The target is a PaaI family thioesterase.

Target sequence: MNNLFENDDYCFVCGKSNPIGLKARIWNREGKALIDIKIPREYQGYRGVIHGGILSTLLDEAMIYAASSISAKAVTAKIEVKFLKPVLCEREIVVMGEVVKKKKNWVIAEGRIQYKGEKEDLCKGQALIKIWEA

Starting minibinder sequence: GSEEIDAIVKALEKSLKEAKGSFSQTFELNGRTVDVYYFQSKLDPSKMILLILDGKPEKVAKSKEEALKVLRKILEKLQ

This is the structural model for those sequences.
């Protein structure tokens, strides 16, 4: 198999065919990515609060999509997440990813989660992402 | 009216001027929604401001001034 990292529409975040997936629509361009989404209670951790693992998954996806907008292939090597405030289920949230440093075979990306229309960061992420050409 | 548009454009101008990072801001006029997403970039000093009309991408502005002009044009079409 020549394409080890291949998308097949079953991604937990963006895959349309994954029956338990989030089915996020993701916009990306020029090292930036945007996810605008509402997470239902089925994905809660503590009552009414989105599970930290789900928040981490959203941050990872946004940062990967940001990297993928400037490289043919991208894979997360390391992710760090800071949970600053609880994020409630059933609220519209915005996840934004940005490439902030680029090297030959690596990028550093940052991510954040906010309630839509608000400016407070509820979570922040940073990732080391390996990149290469197809 | 034009007073509503002026108020909305001034609200975005204030948010962009005071921004301490990336953010989103939502405006409504005549039952229509304009979402603004501001990306503050450290890799490239240019800014990227995405404007979305009723959930569909309308324009990617590369400066605060361009974003304000684009927002005004969008809102004028909604009159």
């Amino acid at each position: 198999m020549n394409n080890l990292f291949e998308n097949d529409d079953y991604c937990f975040v963006c895959g349309k065919s994954n029956p338990i997936g989030l089915k996020a629509r993701i916009w990306n361009r020029e090292g930036k990515a945007l996810i605008d989404i509402k997470i239902p209670r089925e994905y809660q951790g503590y009552r009414g609060v989105i599970h930290g693992g789900i928040l981490s998954t959203l941050l990872d996806e946004a940062m990967i999509y940001a990297a993928s907008s400037i490289s043919a292939k991208a894979v997360t090597a390391k992710i760090e997440v800071k949970f600053l405030k609880p994020v409630l289920c059933e609220r519209e949230i915005v996840v934004m990813g940005e490439v902030v440093k680029k090297k030959k075979n690596w990028v550093i990306a940052e991510g954040r989660i906010q309630y839509k229309g608000e400016k407070e960061d509820l979570c922040k992420g940073q990732a080391l992402i390996k990149i290469w050409e197809a | 009216g034009s007073e509503e548009i002026d108020a909305i454009v001034k609200a975005l101008e204030k948010s962009l001027k005071e921004a301490k990072g990336s953010f989103s801001q939502t405006f409504e006029l005549n039952g229509r929604t304009v979402d603004v997403y501001y990306f503050q970039s450290k890799l490239d000093p240019s800014k990227m401001i995405l404007l979305i009309l009723d959930g569909k991408p309308e324009k990617v502005a590369k400066s605060k001034e361009e974003a304000l002009k684009v927002l005004r044009k969008i809102l004028e079409k909604l009159q």

All structures and effects described here are computed rather than measured, and real binding may differ.

What does Leu50Gln/Lys62Leu, in the binder's third strand and a loop, do to the starting design?

Prediction: The modelled interaction gets much weaker. Gln50 still rests against target Trp27, as Leu50 does, but Leu62 cannot keep the salt bridge from Lys62 to target Glu30. The lost charge pair and a polar amide against an aromatic ring may both contribute. The starting design remains the reference, the best design so far, on which each mutant is built.

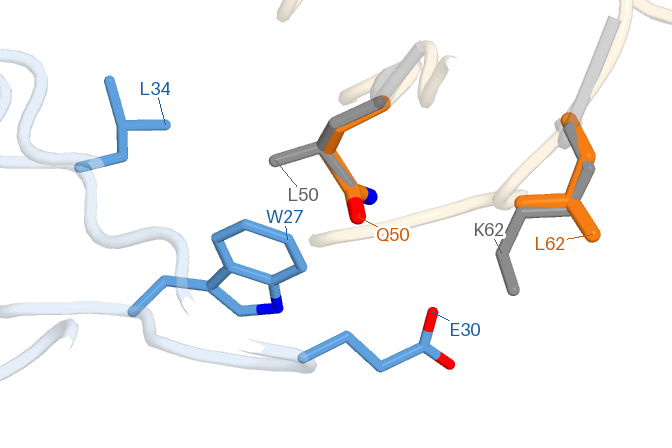
Leu50Gln/Lys62Leu near target Trp27, Glu30 and Leu34, with old side chains in gray, new ones in orange and target residues in blue. Here and below, any dashes link polar atoms that lie close in one sampled model; the text goes by what most predictions agree on, which may be fewer bonds.

How does the binder respond to Asp44Asn/Pro57Glu, in a loop and the fourth strand?

Prediction: Predicted affinity is higher, and this mutant becomes the reference. Neither original residue has a steady partner, whereas Asn44 lies against target Val100, and Glu57 forms a hydrogen bond to target Trp27 and a salt bridge with Arg29. Binder Met48 also reaches that tryptophan. Either substitution could account for the gain.

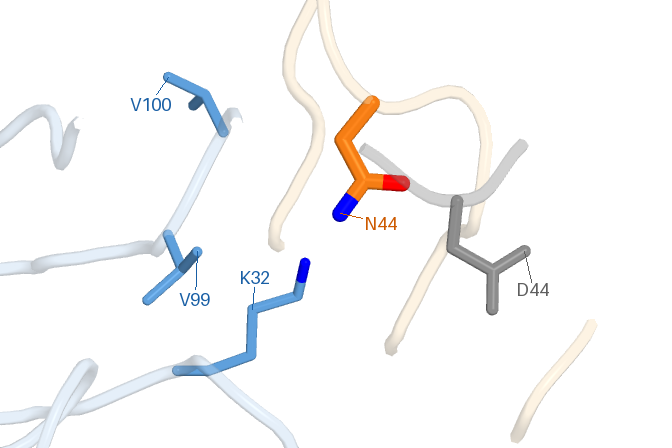
Asp44Asn near target Lys32, Val99 and Val100, with the old binder laid onto the new pose.

What follows from Thr26Val/Tyr38Val, in the binder's first and second strands?

Prediction: The pair is computed to be favorable, and both valines join the reference. Thr26 only grazes target Lys116, while Val26 packs against it, plausibly suiting the hydrocarbon stem of the lysine. Binder Tyr37 gains a hydrogen bond to the same residue. Position 38 hardly meets target Met96 before or after. The gain comes even though binder Glu57 loses its links to target Trp27 and Arg29.

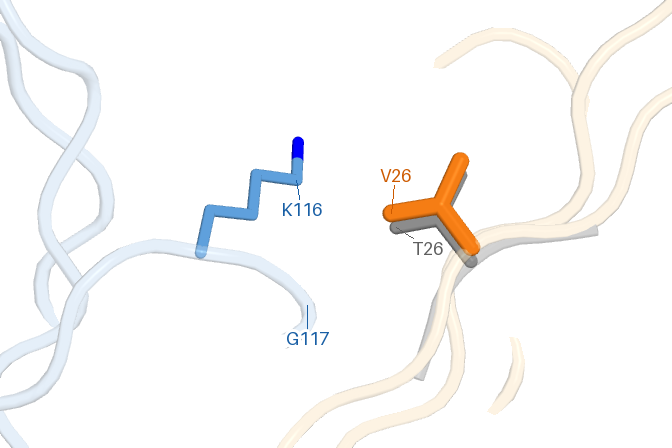
Thr26Val beside target Lys116 and Gly117.

What is the effect of Leu43Val/Leu50Ile, in a binder loop and the third strand?

Prediction: Predicted affinity is about the same, so the reference is kept. Val43 lets go of target Val100, and Ile50 of target Trp27. Binder Met48 loses its contacts too, but its neighbors take over: Ile49 meets target Glu30 and Lys32, and binder Leu51 covers the tryptophan. This exchange among hydrophobic residues may offset the losses.

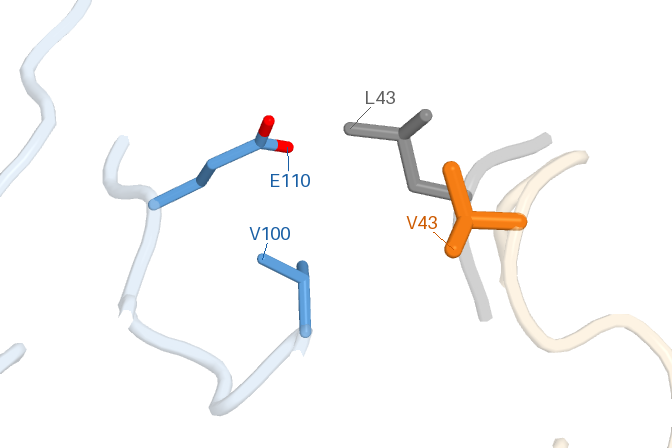
Leu43Val with target Val100 and Glu110.

How does Phe39Leu/Ser41Tyr/Met48Gln fare, spanning the binder's second strand, a loop and the third strand?

Prediction: This mutant is computed to be strongly unfavorable. Phe39 lies across target Trp27, Lys32, Ala33, Leu34 and Met96, and the smaller leucine misses Ala33 and Leu34. Gln48 gives up the methionine's packing against target Trp27, Glu30 and Lys32. Tyr41, replacing a serine at the fringe of the interface, reaches target Lys32, but apparently cannot make up for the lost hydrophobic coverage.

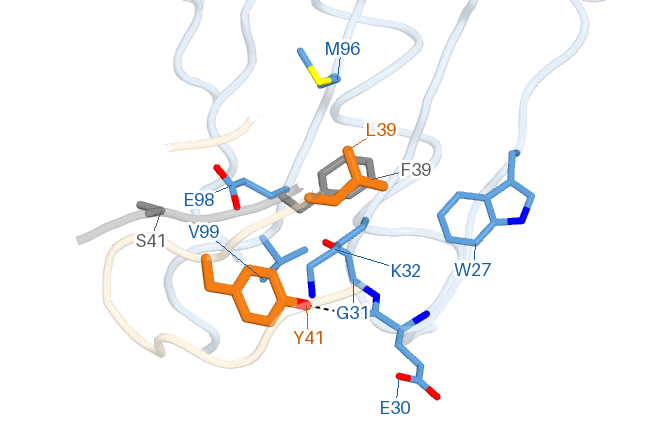
Phe39Leu and Ser41Tyr among target residues including Trp27, Lys32, Met96 and Glu98.

What happens with Asp35Gly/Tyr37Leu/Leu43Arg, in the binder's second strand and the following loop?

Prediction: Predicted affinity is far lower, and the binder cannot be placed reliably. In the reference, Asp35 forms a salt bridge with target Lys116, and Leu43 touches target Val100. Tyr37 rests on target Leu34 and Val94 while hydrogen bonding to Asp36 and Lys116. Removing the carboxylate and the phenol probably costs these polar links, though no single substitution can be blamed.

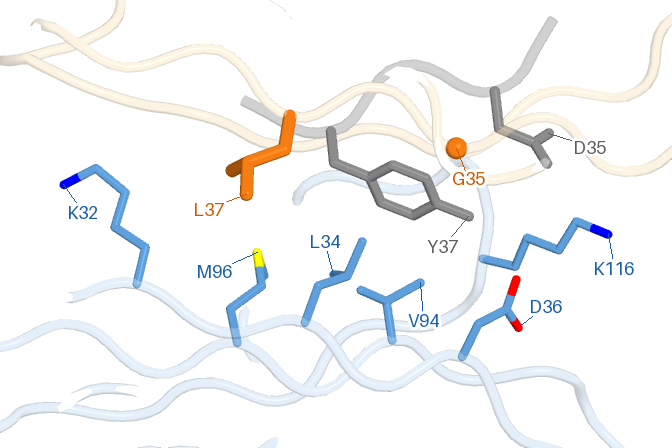
Tyr37Leu and Asp35Gly with target residues including Leu34, Asp36, Val94 and Lys116.

What does Gln25Leu/Phe39Met do in the binder's first and second strands?

Prediction: The modelled interaction becomes much weaker. Position 25 stays marginal, near target Gly117. Met39 keeps target Trp27, Lys32 and Leu34 but loses Ala33 and Met96, and binder Met48 slips off the tryptophan. A flexible chain seems a poor replacement for a broad, flat ring here, although Leu25 may share the cost.

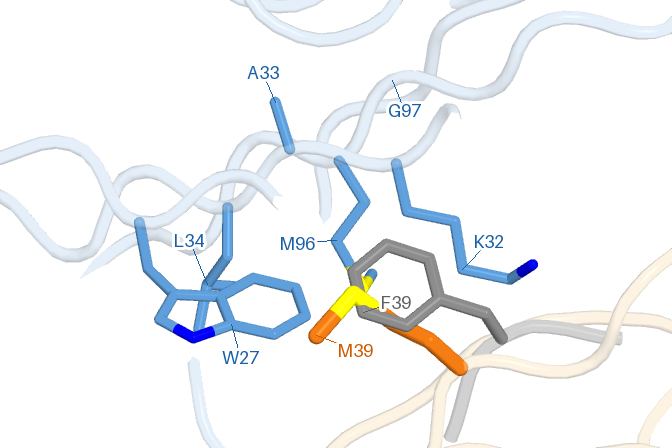
Phe39Met with target Trp27, Lys32, Ala33, Leu34 and Met96.

How does the binder take Phe23Gln/Ser24Leu/Val26Ala, all in its first strand?

Prediction: The set is computed to be very unfavorable, leaving no dependable binding geometry. In the reference, Phe23 and Val26 lean on target Lys119 and Lys116 respectively, and Ser24 hydrogen bonds to the backbone of target Gly117. The mutant removes a ring, a hydroxyl and a branched side chain together, which likely loosens its hold on this target loop.

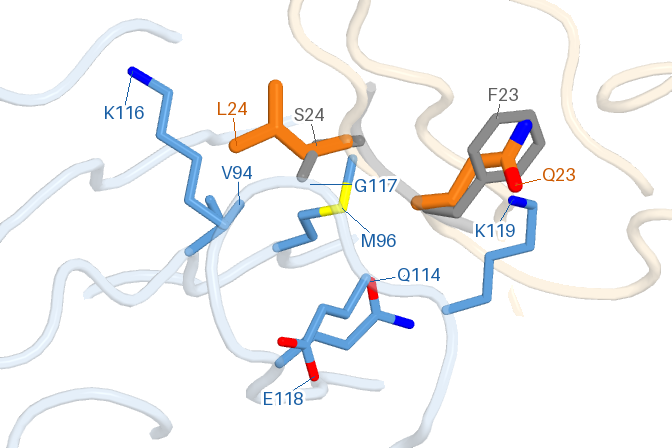
Ser24Leu and Phe23Gln near target Lys116, Gly117 and Lys119, with the mutant laid onto the earlier design's pose.

What comes of Ser15Trp/Val60Gln, in the binder's first helix and fourth strand?

Prediction: Predicted affinity is much lower, and the binder's position becomes uncertain. Ser15 hydrogen bonds to target Lys119 in the reference, while Val60 only brushes target Trp27 and Arg29. A bulky tryptophan may not fit where the serine sits, but there are no reliable new contacts to confirm this.

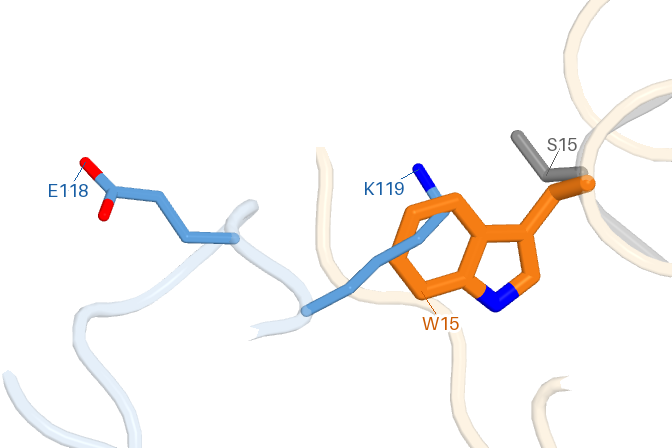
Ser15Trp near target Glu118 and Lys119, with the mutant superimposed on the earlier design's pose.

What about Ala19Leu/Leu50His, in a binder loop and the third strand?

Prediction: The modelled interaction gets weaker. Leu19 touches target Lys119 as the alanine does, but binder Ser15 loses its hydrogen bond there. His50 trades target Trp27 for packing and a hydrogen bond with Lys32, and binder Phe39 loses target Trp27 and Ala33. New contacts, including one from binder Ser22 to target Arg112, seem not to compensate.

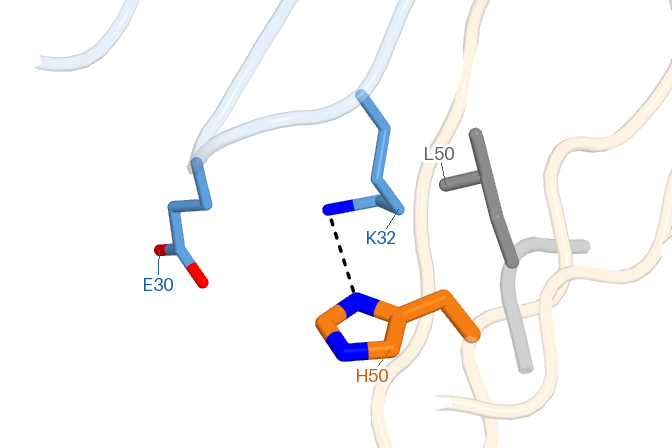
Leu50His beside target Glu30 and Lys32, with the old binder laid onto the new pose.

How does Val38Glu/Leu43Phe, in the binder's second strand and the adjoining loop, compare with the reference?

Prediction: Its predicted affinity is far lower. The contacts do not explain this. Glu38 skims target Met96 just as valine does, Phe43 keeps target Val100 and adds Val99, and further contacts appear with target Glu98 and Trp27. A busier interface need not be a better one.

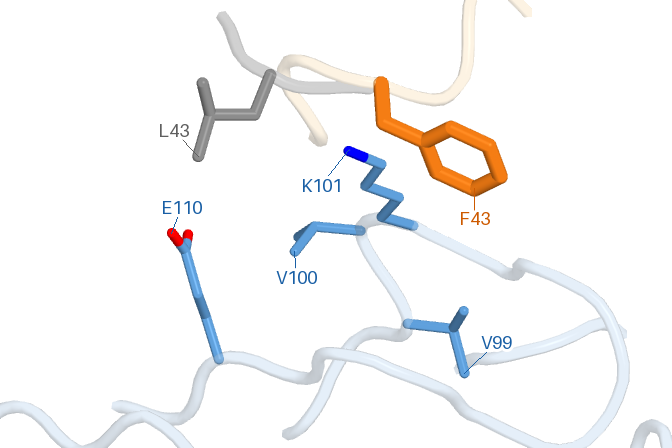
Leu43Phe with target Val99, Val100, Lys101 and Glu110.

What results from Ala19Ile/Asn44Glu/Leu50His, in two binder loops and the third strand?

Prediction: The combination is computed to be unfavorable. In the current reference, Asn44 hydrogen bonds to target Glu98 and the backbone of Val99. Glu44 holds neither, perhaps repelled by the nearby acid. His50 leaves target Trp27 for Arg29 and Leu34. Ile19 stays against target Lys119, but binder Ser15 again loses its hydrogen bond to that lysine.

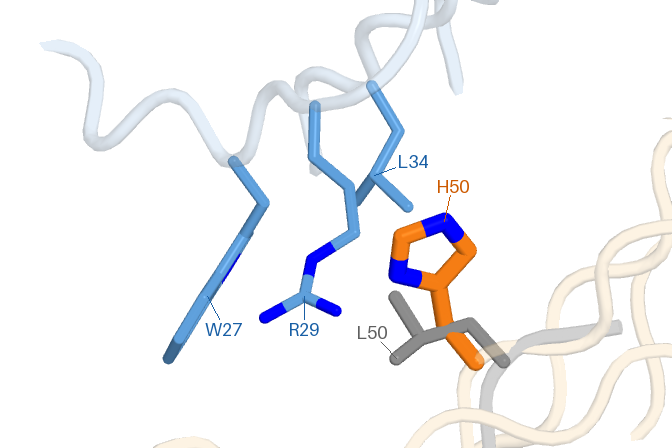
Leu50His with target Trp27, Arg29 and Leu34.

What does Ala19Gly/Phe39Leu change, in a binder loop and the second strand?

Prediction: The modelled interaction is far weaker, with no trustworthy placement of the binder. Glycine removes the methyl group that meets target Lys119 and may make the loop more mobile. Leucine removes the ring lying over the target strands around Ala33 and Met96. The result fits the earlier Phe39 replacements, though neither substitution is isolated.

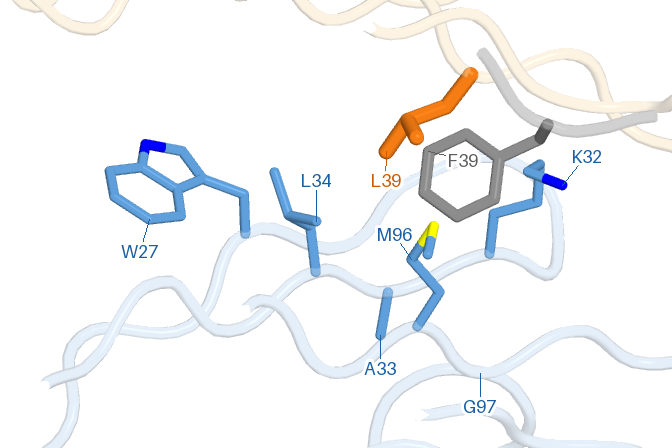
Phe39Leu with target Trp27, Lys32, Ala33, Leu34 and Met96.

How does Gly21Ser/Ile52Phe/Val70Ala fare, in a binder loop, the third strand and the second helix?

Prediction: The modelled interaction gets stronger, and all three substitutions enter the reference. None of the old residues has a lasting target contact. Ser21 now offers a hydroxyl to target Arg112, and Phe52 sets its ring against target Trp27, which binder Phe39 releases. Binder Glu57 regains its links to target Trp27 and Arg29. Ala70 remains without a partner, so the other two substitutions are the likelier contributors.

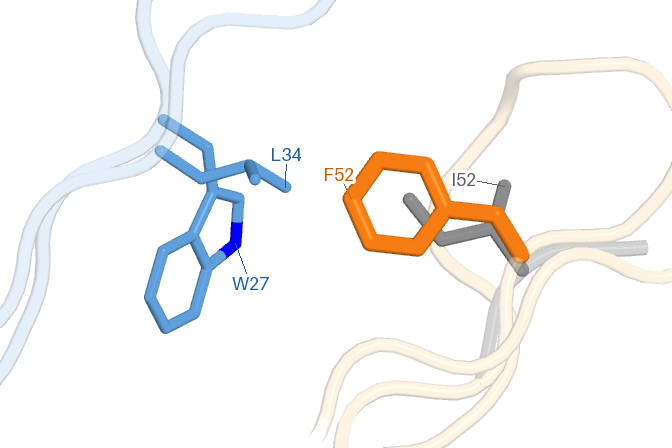
Ile52Phe beside target Trp27 and Leu34.

What is the effect of Ser41Ala/Leu50Glu, in a binder loop and the third strand?

Prediction: Predicted affinity is lower. Position 41 stays at the edge of target Glu98 and Glu110. Glu50 loses the leucine's packing against target Trp27 and only grazes Arg29, forming no salt bridge. Giving up a hydrophobic contact for an unpaired charge probably outweighs the new contacts of binder Met48 and Val60 with that arginine.

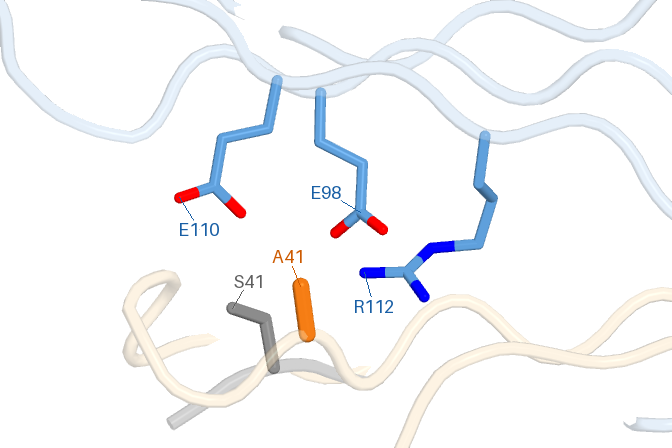
Ser41Ala with target Glu98, Glu110 and Arg112.

What happens with Ala19Ile/Ser41Asp, both in binder loops?

Prediction: This pair is computed to be unfavorable. Ile19 keeps the contact with target Lys119, but Asp41 puts a negative charge close to target Glu98, where the serine is neutral. Binder Ser21 also loses its hydrogen bond to target Arg112. Repulsion and the missing bond are both plausible causes.

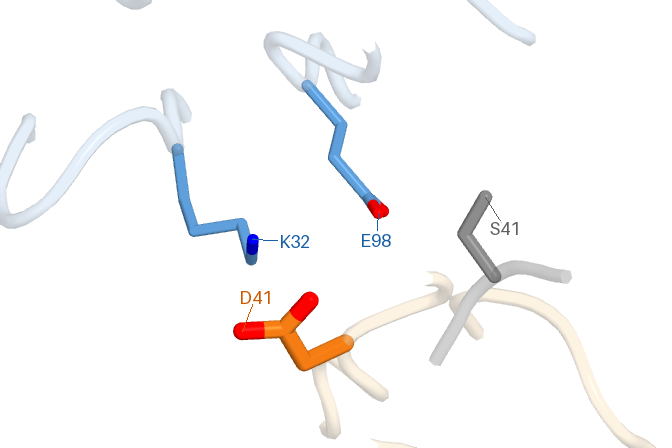
Ser41Asp near target Lys32 and Glu98, with the old binder laid onto the new pose.

How does the binder respond to Gln25Leu/Phe39Glu, in its first and second strands?

Prediction: A much weaker modelled interaction results. Leu25, like glutamine, scarcely reaches target Gly117. Glu39 retains target Lys32 and Met96 but loses Ala33, and its carboxylate is probably costly to bury where a nonpolar ring sits. Hydrogen bonds from binder Ser21 to target Arg112 and from binder Ser46 to target Lys32 also disappear.

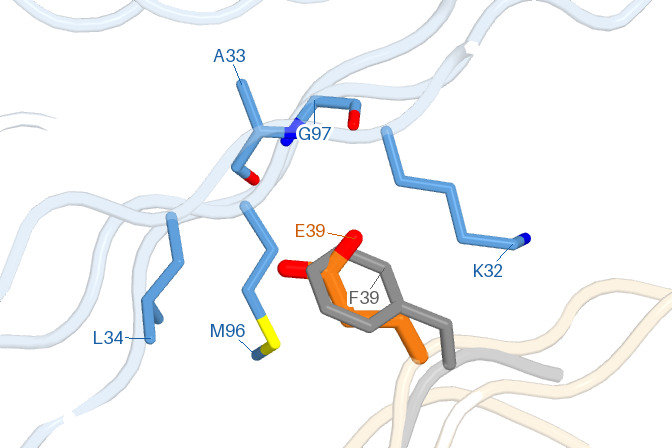
Phe39Glu with target Lys32, Ala33, Leu34 and Met96.

Which design comes out best overall?

It is the one carrying Gly21Ser/Thr26Val/Tyr38Val/Asp44Asn/Ile52Phe/Pro57Glu/Val70Ala. Its predicted affinity is far higher than that of the starting design, and its interface is modelled with confidence.

Final sequence: GSEEIDAIVKALEKSLKEAKSSFSQVFELNGRTVDVYVFQSKLNPSKMILLFLDGKEEKVAKSKEEALKALRKILEKLQ

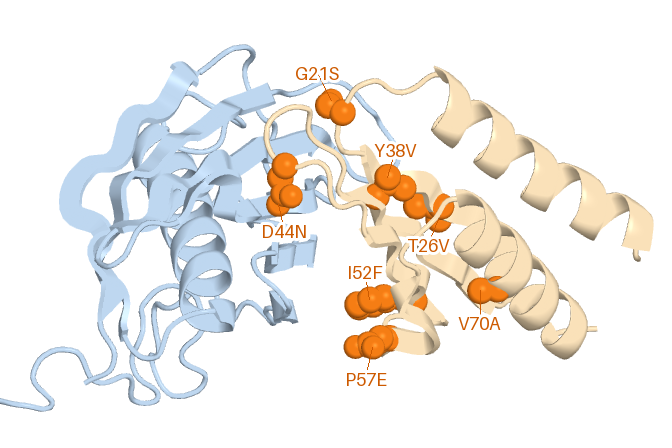
The whole final complex, with the target in pale blue, the binder in pale orange and side chains that differ from the start as orange spheres.

What does this target want from a binder?

The predictions favor hydrophobic coverage of the target's strands, although every preference is inferred from substitutions made in combination. Binder Phe39 covers target Lys32, Ala33 and Met96, and binder Tyr37 covers target Leu34 and Val94 while hydrogen bonding to Asp36. Binder Met48, Leu50 and Phe52 gather around target Trp27. Along the target loop, binder Val26 meets Lys116, and binder Ala19 and Phe23 meet Lys119.

Around this packing, the predictions favor small, neutral hydrogen bonding residues at binder Ser15, Ser21, Ser24 and Asn44. They also favor complementary charges, with binder Asp35, Glu57 and Lys62 facing target Lys116, Arg29 and Glu30 respectively.

On the binder, they argue against replacing the ring at 39, putting polar or charged side chains at 50, or placing acids at 41 or 44 near target Glu98. Every mutant that replaces Ala19 also has lower predicted affinity, so alanine is the best supported choice there.